Engineer: One loop of this target carries a tyrosine, a broad aromatic ring with a polar hydroxyl, right where the binder docks. What surrounds it? The target is a DUF1878 family protein from Halobacillus, perhaps a single domain of it, and the binder is a 93-residue minibinder.
Target: MEREDSYKDLHFQVHLLLNVKEMKHYPFTQMVIKHGLTEAEYLETIRLFEELEHTYEQDQEDGLIDHSPLLIHFAGMLCYKMPVEATIMAMYEENIHPSLTDRLLKLIRI
Starting binder: MSLKEIVKELDEEEIELLVEDVKEVLKEIIKEKGLEELEKLFEKYAKKAKNPLRFIEGFILSFKAKYGNIEEEVLEKLKKNYRNSPFFAKLLR

Predicted complex (target, then binder):
Amino acid sequence: MEREDSYKDLHFQVHLLLNVKEMKHYPFTQMVIKHGLTEAEYLETIRLFEELEHTYEQDQEDGLIDHSPLLIHFAGMLCYKMPVEATIMAMYEENIHPSLTDRLLKLIRI
Amino acid sequence: MSLKEIVKELDEEEIELLVEDVKEVLKEIIKEKGLEELEKLFEKYAKKAKNPLRFIEGFILSFKAKYGNIEEEVLEKLKKNYRNSPFFAKLLR
């Protein structure tokens, strides 16, 4: 079976797409691809973002002003393949959960 | 010399030892400062962390956001409490 050759062809074809000009607008998606996240790791990462967004919304409704626990939660649960600060920047630039990512950026930039 | 620079000089086993030492130092600092809620969060996520080194780095960033830079205090405590560790003494000289 030529599965290895077909996989190498697909990998090459994906990397050609990463070099298309429009991909500069998708830095988080590029990071997922370049770091080789599996589908399971990707879905787990997306669920982490959703959980944090929900927590952030609840904390704001409760009047909480200290959001540093969100960054601790993010750093503790983020996929091992993904650097914490670079991931937050990539989320911001791709407009993923913009309210949450703006808060996380402010926490790492002060 | 920063923790990031120290880590670059270490192999995987040495990094694991350093990470455990840093965790103990962070616990001590948090307790000395009386930060009970932060202690609970640290214990929760330090145990769960998929990449303990990246967790420590993120934790230090989060601490800095609210309480200021802790990295010098961490390095001083590592130097003081673990000065006899062969790899650590070599790296911090």

Analyst: That tyrosine is the target's Y80. Its loop also holds L78, C79, M82 and P83, and a neighboring helix offers I72, H73, A75, G76 and M77. Most of this is nonpolar, but the target also has two acidic residues in play, E44 and D66. The binder answers with helix 3, helix 4 and the loop between them. Its L41, Y45, F55 and F59 meet I72, its N51 lies against Y80, and its K50 and K66 form salt bridges with E44 and D66. Every statement about binding here goes back to a computed estimate of the interface, and the structures are modelled too; nothing is measured.

Engineer: The first trial is R54->P/A65->I, both in helix 4. R54's side chain hydrogen-bonds to the backbone of Y80 and touches P83, while A65 sits against L107. What happens?

Analyst: The modelled interaction gets much weaker, so the starting design remains the incumbent. The model no longer finds a placement it trusts, so there are no new contacts to read. Proline has no polar side chain to replace arginine's hydrogen bond, which may contribute, but the two swaps can't be separated.

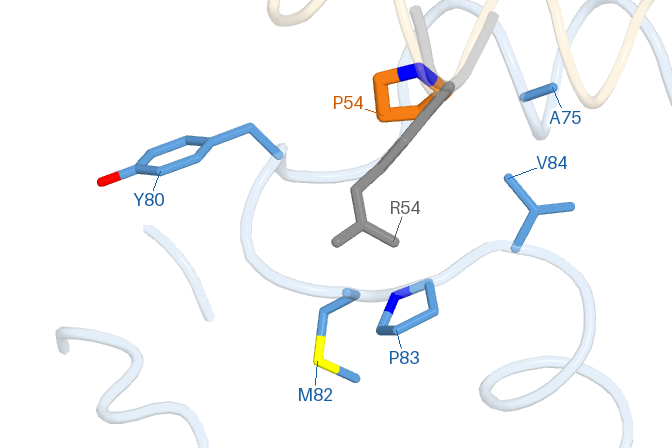
Close-up of R54->P, with the old side chain in gray, the new one in orange and target residues A75, Y80, M82, P83 and V84 in blue. Throughout, dashed lines are the polar contacts of just the one model drawn; a bond that most other predictions lack is treated as absent in the text.

Engineer: Next is A49->P/S62->Q. A49, in the loop, only grazes G76. S62, in helix 4, hydrogen-bonds to the backbone of S68 and rests on L71 and I72. Does a longer polar side chain help there?

Analyst: It doesn't appear to: the modelled interaction gets weaker, and the incumbent stays. No reliable pose emerges. Glutamine is bulkier than serine and may crowd this spot, though the proline at 49 could equally be to blame.

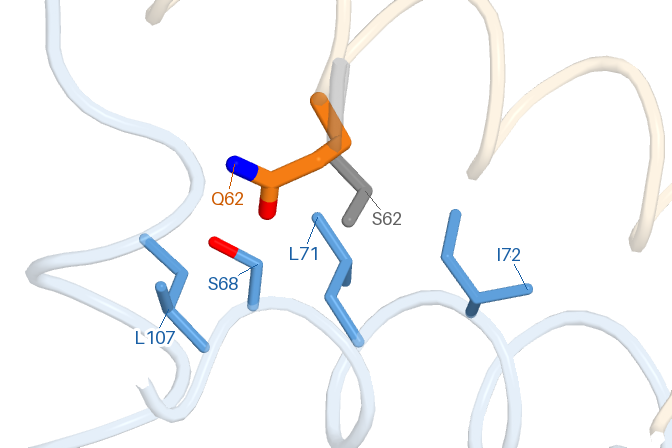
Close-up of S62->Q near target residues S68, L71, I72 and L107.

Engineer: Then L61->F/K66->H, again in helix 4. L61 has only marginal contact with L71 and L107, and K66 holds a salt bridge with D66. How does the pair fare?

Analyst: Much weaker, by the model's estimate, and the incumbent is unchanged. The binder's position can't be predicted with confidence. Histidine is mostly uncharged at neutral pH, so it is probably a poorer partner for the acidic D66 than lysine. What the phenylalanine does on its own is unknown.

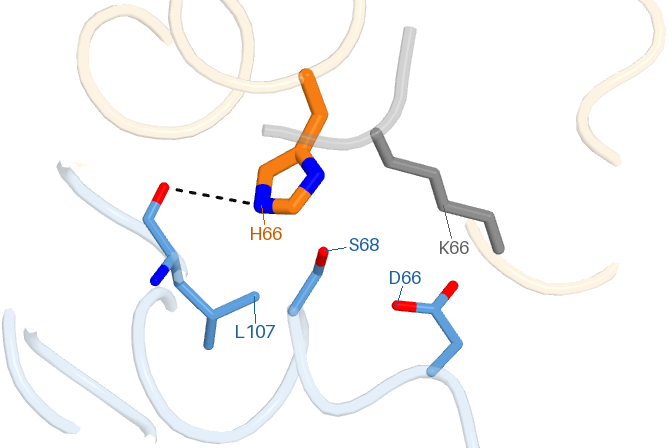
Close-up of K66->H with target residues D66, S68 and L107.

Engineer: The next trial is F55->L/A65->R. F55 lays its ring on I72, A75 and G76 from helix 4, and A65 touches L107. Is leucine greasy enough to stand in?

Analyst: The modelled interaction gets weaker here, and the incumbent holds its place. The contacts dissolve into an uncertain pose. Leucine is nonpolar but lacks the flat aromatic ring, and arginine brings charge toward nonpolar L107; either could matter.

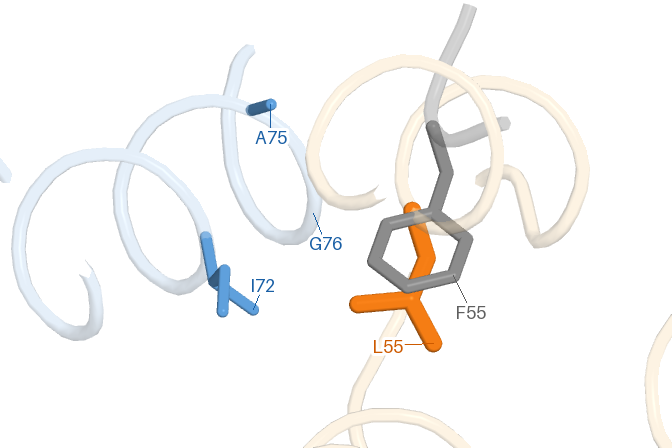
Close-up of F55->L beside target residues I72, A75 and G76.

Engineer: Now L38->V/K50->F. L38, in helix 3, scarcely reaches I72. K50, in the loop, makes the salt bridge with E44. Could a ring do better near Y80?

Analyst: The prediction is a much weaker interaction, so this pair is dropped. The variant has no dependable pose of its own. Phenylalanine carries no charge and can't pair with E44, a likely cost, though L38->V comes along with it.

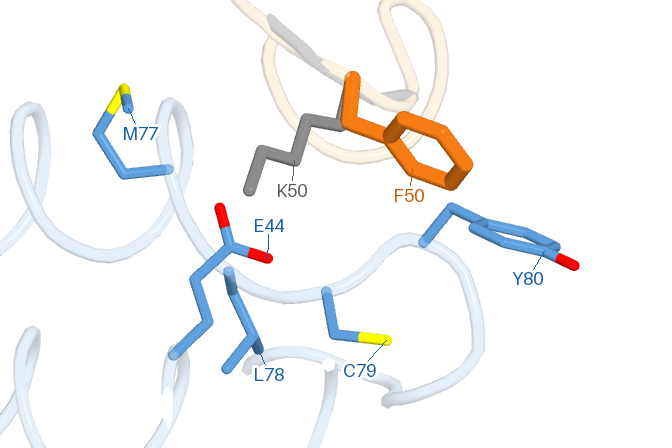
Close-up of K50->F, the variant laid onto the earlier design's pose, with target residues E44, M77, L78, C79 and Y80.

Engineer: Next, K48->E/K64->M. K48, in helix 3, lies along M77; K64, in helix 4, just brushes I110. What does reversing the charge at 48 do?

Analyst: With both swaps in place, the modelled interaction gets weaker and the incumbent carries on. Again the model commits to no arrangement. Glutamate is shorter than lysine and has less nonpolar chain to offer M77, which may play a part, but methionine at 64 is not ruled out.

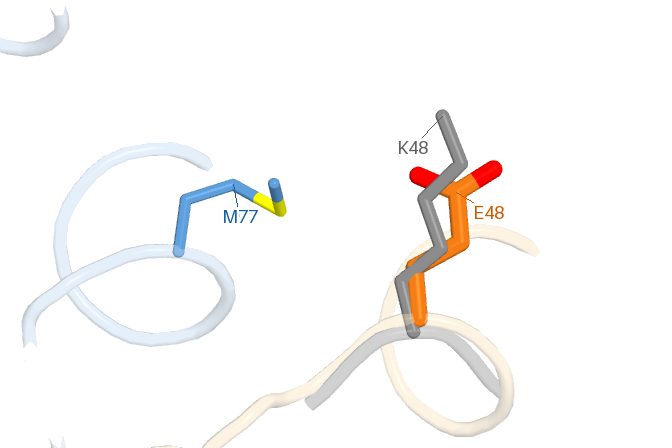
Close-up of K48->E with target residue M77.

Engineer: E37->D/R83->K is next: one swap in helix 3, one in a loop, each keeping its charge. Neither old residue has a steady contact with the target. Does anything move?

Analyst: Yes, the modelled interaction gets much stronger, and this design becomes the incumbent. Yet D37 and K83 make no steady contact either. Elsewhere, K50 gains a backbone-to-backbone hydrogen bond with G76 and touches M77, while Y45 gains P69 but loses its hydrogen bond to H73 and its contacts with G76 and M77. That mixed picture doesn't explain the size of the gain.

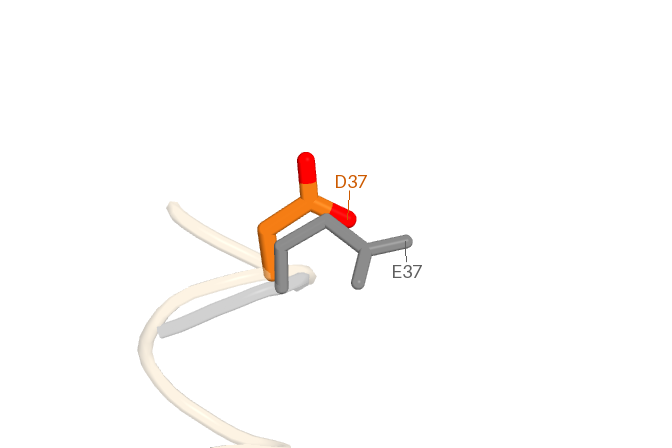
Close-up of E37->D, the old binder laid onto the new pose, with no target residue close enough to be drawn.

Engineer: From that incumbent comes R54->E/L61->A. R54 now hydrogen-bonds to the backbones of Y80 and M82 and also touches P83 and V84. L61 leans on V84 and I108. Both look busy, so what does changing them do?

Analyst: The modelled interaction gets stronger, and the new design takes over as the incumbent. E54 sits against P83 and hydrogen-bonds to the backbone of V84, while A61 has only faint contacts. Y45 regains G76 and M77, and K48 regains M77. Glutamate can still hydrogen-bond despite its opposite charge, which may be why it is tolerated. The contacts don't show which swap brings the gain.

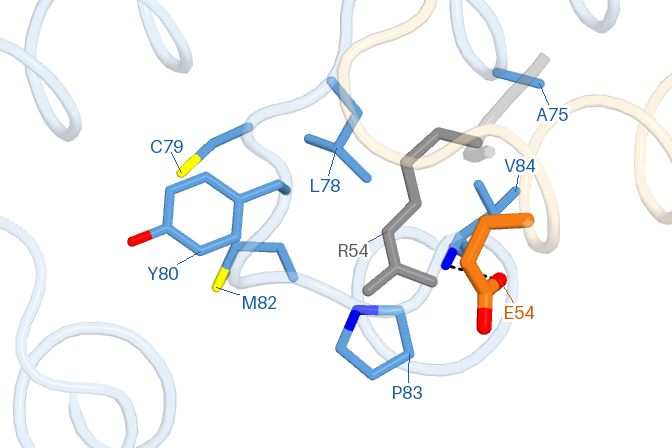
Close-up of R54->E with target residues A75, L78, C79, Y80, M82, P83 and V84.

Engineer: Now S62->G/K77->Y. S62 still hydrogen-bonds to the backbone of S68 and rests on L71 and I72. K77, in helix 5, has no steady target contact. How much is that serine worth?

Analyst: The modelled interaction stays about level, so the incumbent is kept. G62 has no side chain to hydrogen-bond with and only skims S68, L71 and I72. Y77 touches nothing steadily. K50 picks up L78 and C79, A65 loses L107, and D37 ends up near D66, a like-charge pairing. The serine's hydrogen bond may matter little, or its loss may be offset elsewhere.

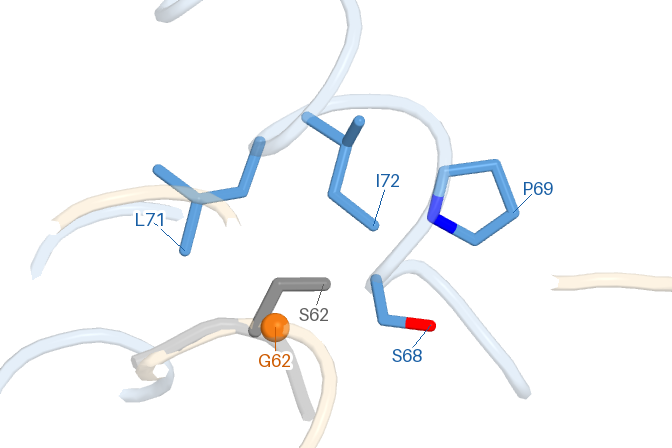
Close-up of S62->G with target residues S68, P69, L71 and I72.

Engineer: The next trial is K50->F/A65->I. K50 keeps its salt bridge with E44 and touches Y80, and A65 sits on L107. Does the newer background change phenylalanine's prospects?

Analyst: No, the modelled interaction gets much weaker, and the incumbent stays. The pose is not trustworthy. Losing the positive charge opposite E44 again seems a plausible cost, with isoleucine's part unresolved.

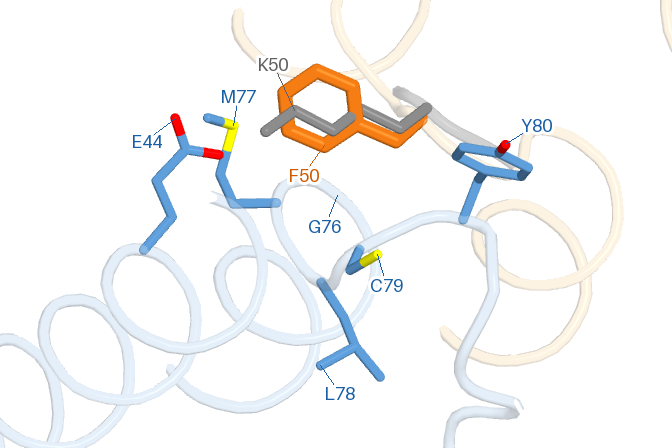
Close-up of K50->F with target residues E44, G76, M77, L78, C79 and Y80.

Engineer: Then K50->L/E54->I, which puts two nonpolar side chains in place of charged ones. K50 pairs with E44, and E54 hydrogen-bonds to the backbone of V84 and touches P83. Is the surface greasy enough to welcome them?

Analyst: The prediction says otherwise: a much weaker interaction, and no change of incumbent. The model can't place the binder firmly. Neither new side chain can form a salt bridge or a hydrogen bond, so both polar links are probably lost together.

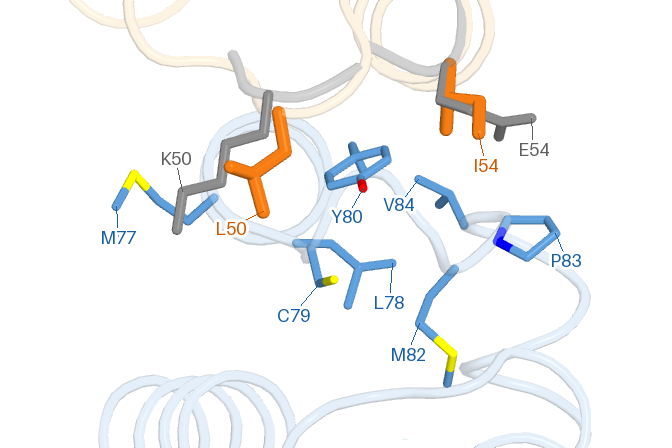
Close-up of K50->L/E54->I, the variant laid onto the earlier design's pose, with target residues M77, L78, C79, Y80, M82, P83 and V84.

Engineer: A49->E/S62->Q follows. A49 barely meets G76, and S62 has its hydrogen bond to S68's backbone plus L71 and I72. What comes of it?

Analyst: The modelled interaction gets much weaker, and the incumbent remains. No clear pose survives. Glutamine's extra size at 62 is again a possible problem, but the new charge at 49 may share the blame.

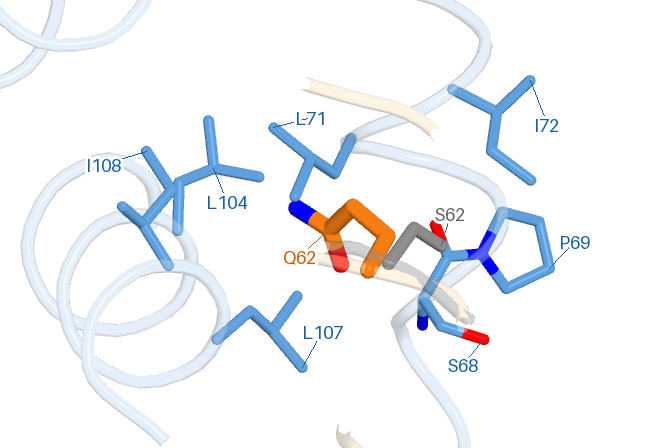
Close-up of S62->Q, the variant laid onto the earlier design's pose, with target residues S68, P69, L71, I72, L104, L107 and I108.

Engineer: Next, L41->I/F55->L. L41, in helix 3, touches P69 and I72, and F55 covers I72, A75 and G76. Both swaps stay nonpolar. Is that enough?

Analyst: Apparently not, since the modelled interaction gets much weaker and the pair is set aside. The predicted pose is lost. Losing the aromatic ring at 55 is one likely factor; the change of shape at 41 can't be excluded.

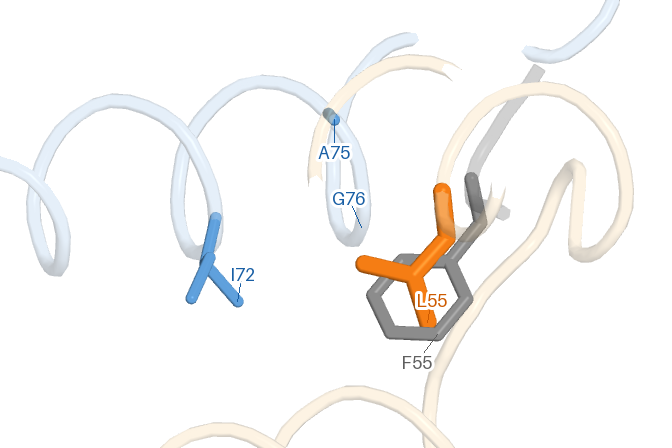
Close-up of F55->L with target residues I72, A75 and G76.

Engineer: K4->N/E54->D keeps the acid at 54 but shortens it. K4, in helix 1, comes only loosely near E85, while E54 touches P83 and hydrogen-bonds to V84's backbone. Does one carbon matter?

Analyst: The modelled interaction gets much weaker, and the incumbent stands. This time the pose is readable: D54 touches V84 but loses the hydrogen bond, N4 has no steady contact, and A65 loses L107. Aspartate's shorter reach probably contributes, though K4->N is not isolated.

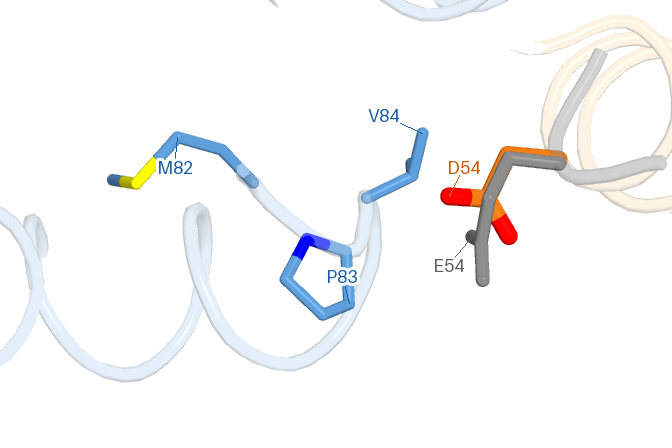
Close-up of E54->D with target residues M82, P83 and V84.

Engineer: Now F55->V/K64->R. F55 still covers I72, A75 and G76, and K64 touches I110 and hydrogen-bonds to its backbone. What does the smaller side chain do?

Analyst: Together the swaps leave the modelled interaction much weaker, so the incumbent is retained. The model offers no pose to lean on. Valine is smaller than phenylalanine and has no ring, so it likely covers less nonpolar surface. K64->R keeps the charge, but its effect is unknown.

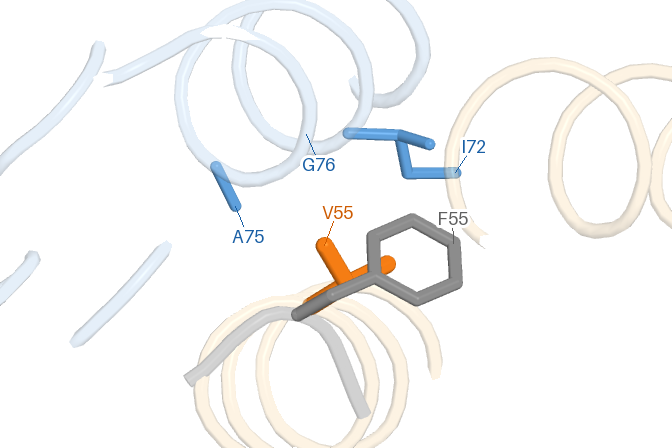
Close-up of F55->V with target residues I72, A75 and G76.

Engineer: Then K23->L/A61->W. K23, in helix 2, has no steady target contact. A61 only just reaches L71, L107 and I108. Is there room for something so large?

Analyst: There seems to be: the modelled interaction gets stronger, and this design becomes the incumbent. W61 settles against V84, E85 and I108, while L23 still touches nothing steadily. K50 regains M77 and its backbone-to-backbone hydrogen bond with G76, but Y45 loses G76, S62 loses L71, and D37 sits near D66. Tryptophan's large, mostly nonpolar surface may explain part of the gain, though K23->L is not tested apart from it.

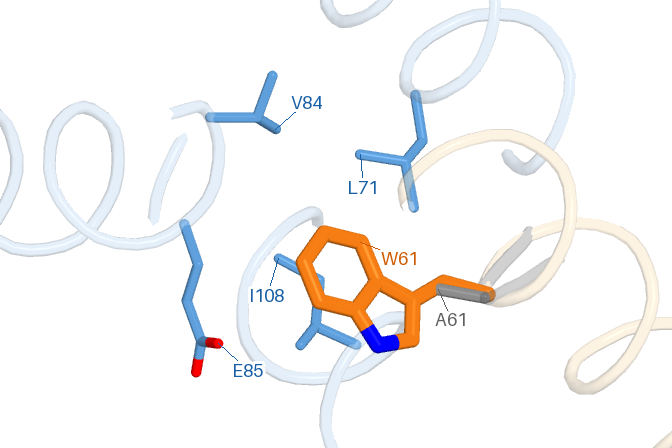
Close-up of A61->W with target residues L71, V84, E85 and I108.

Engineer: So which design finishes on top, and how does it compare with the start?

Analyst: That last incumbent is the overall best, with a modelled interaction much stronger than the starting design's. It carries K23->L, E37->D, R54->E, L61->W and R83->K.
Final binder: MSLKEIVKELDEEEIELLVEDVLEVLKEIIKEKGLEDLEKLFEKYAKKAKNPLEFIEGFIWSFKAKYGNIEEEVLEKLKKNYKNSPFFAKLLR

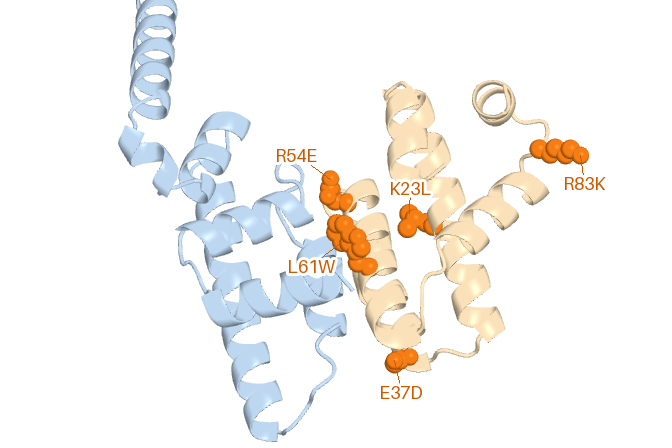
The whole final complex, target in pale blue and binder in pale orange, with the side chains that differ from the start as orange spheres.

Engineer: What does this target want from a binder?

Analyst: The predictions favor a nonpolar core framed by well-placed polar links. At the center, position 55 wants phenylalanine against I72, A75 and G76; leucine and valine both accompany losses. L41, Y45 and F59 support the same patch. Position 50 wants lysine for E44, since phenylalanine and leucine lose in every pair tried. K66 plays a similar part with D66, where histidine does poorly in its one trial.

Position 54 favors a side chain that can reach the loop's backbone. Arginine and glutamate both serve, while proline, isoleucine and the shorter aspartate all sit in losing pairs. Position 61 can take a large tryptophan beside V84 and I108, but phenylalanine fails there alongside K66->H, so size alone is no guarantee. Position 62 suits something small: serine or glycine, not glutamine.

What to avoid is trading K50's charge for grease, trimming F55, or crowding S62. D37 near D66 is a remaining blemish, as like charges repel. Because every trial pairs two swaps, these are leanings rather than proofs, and the large predicted gain with E37->D/R83->K still has no explanation in the contacts.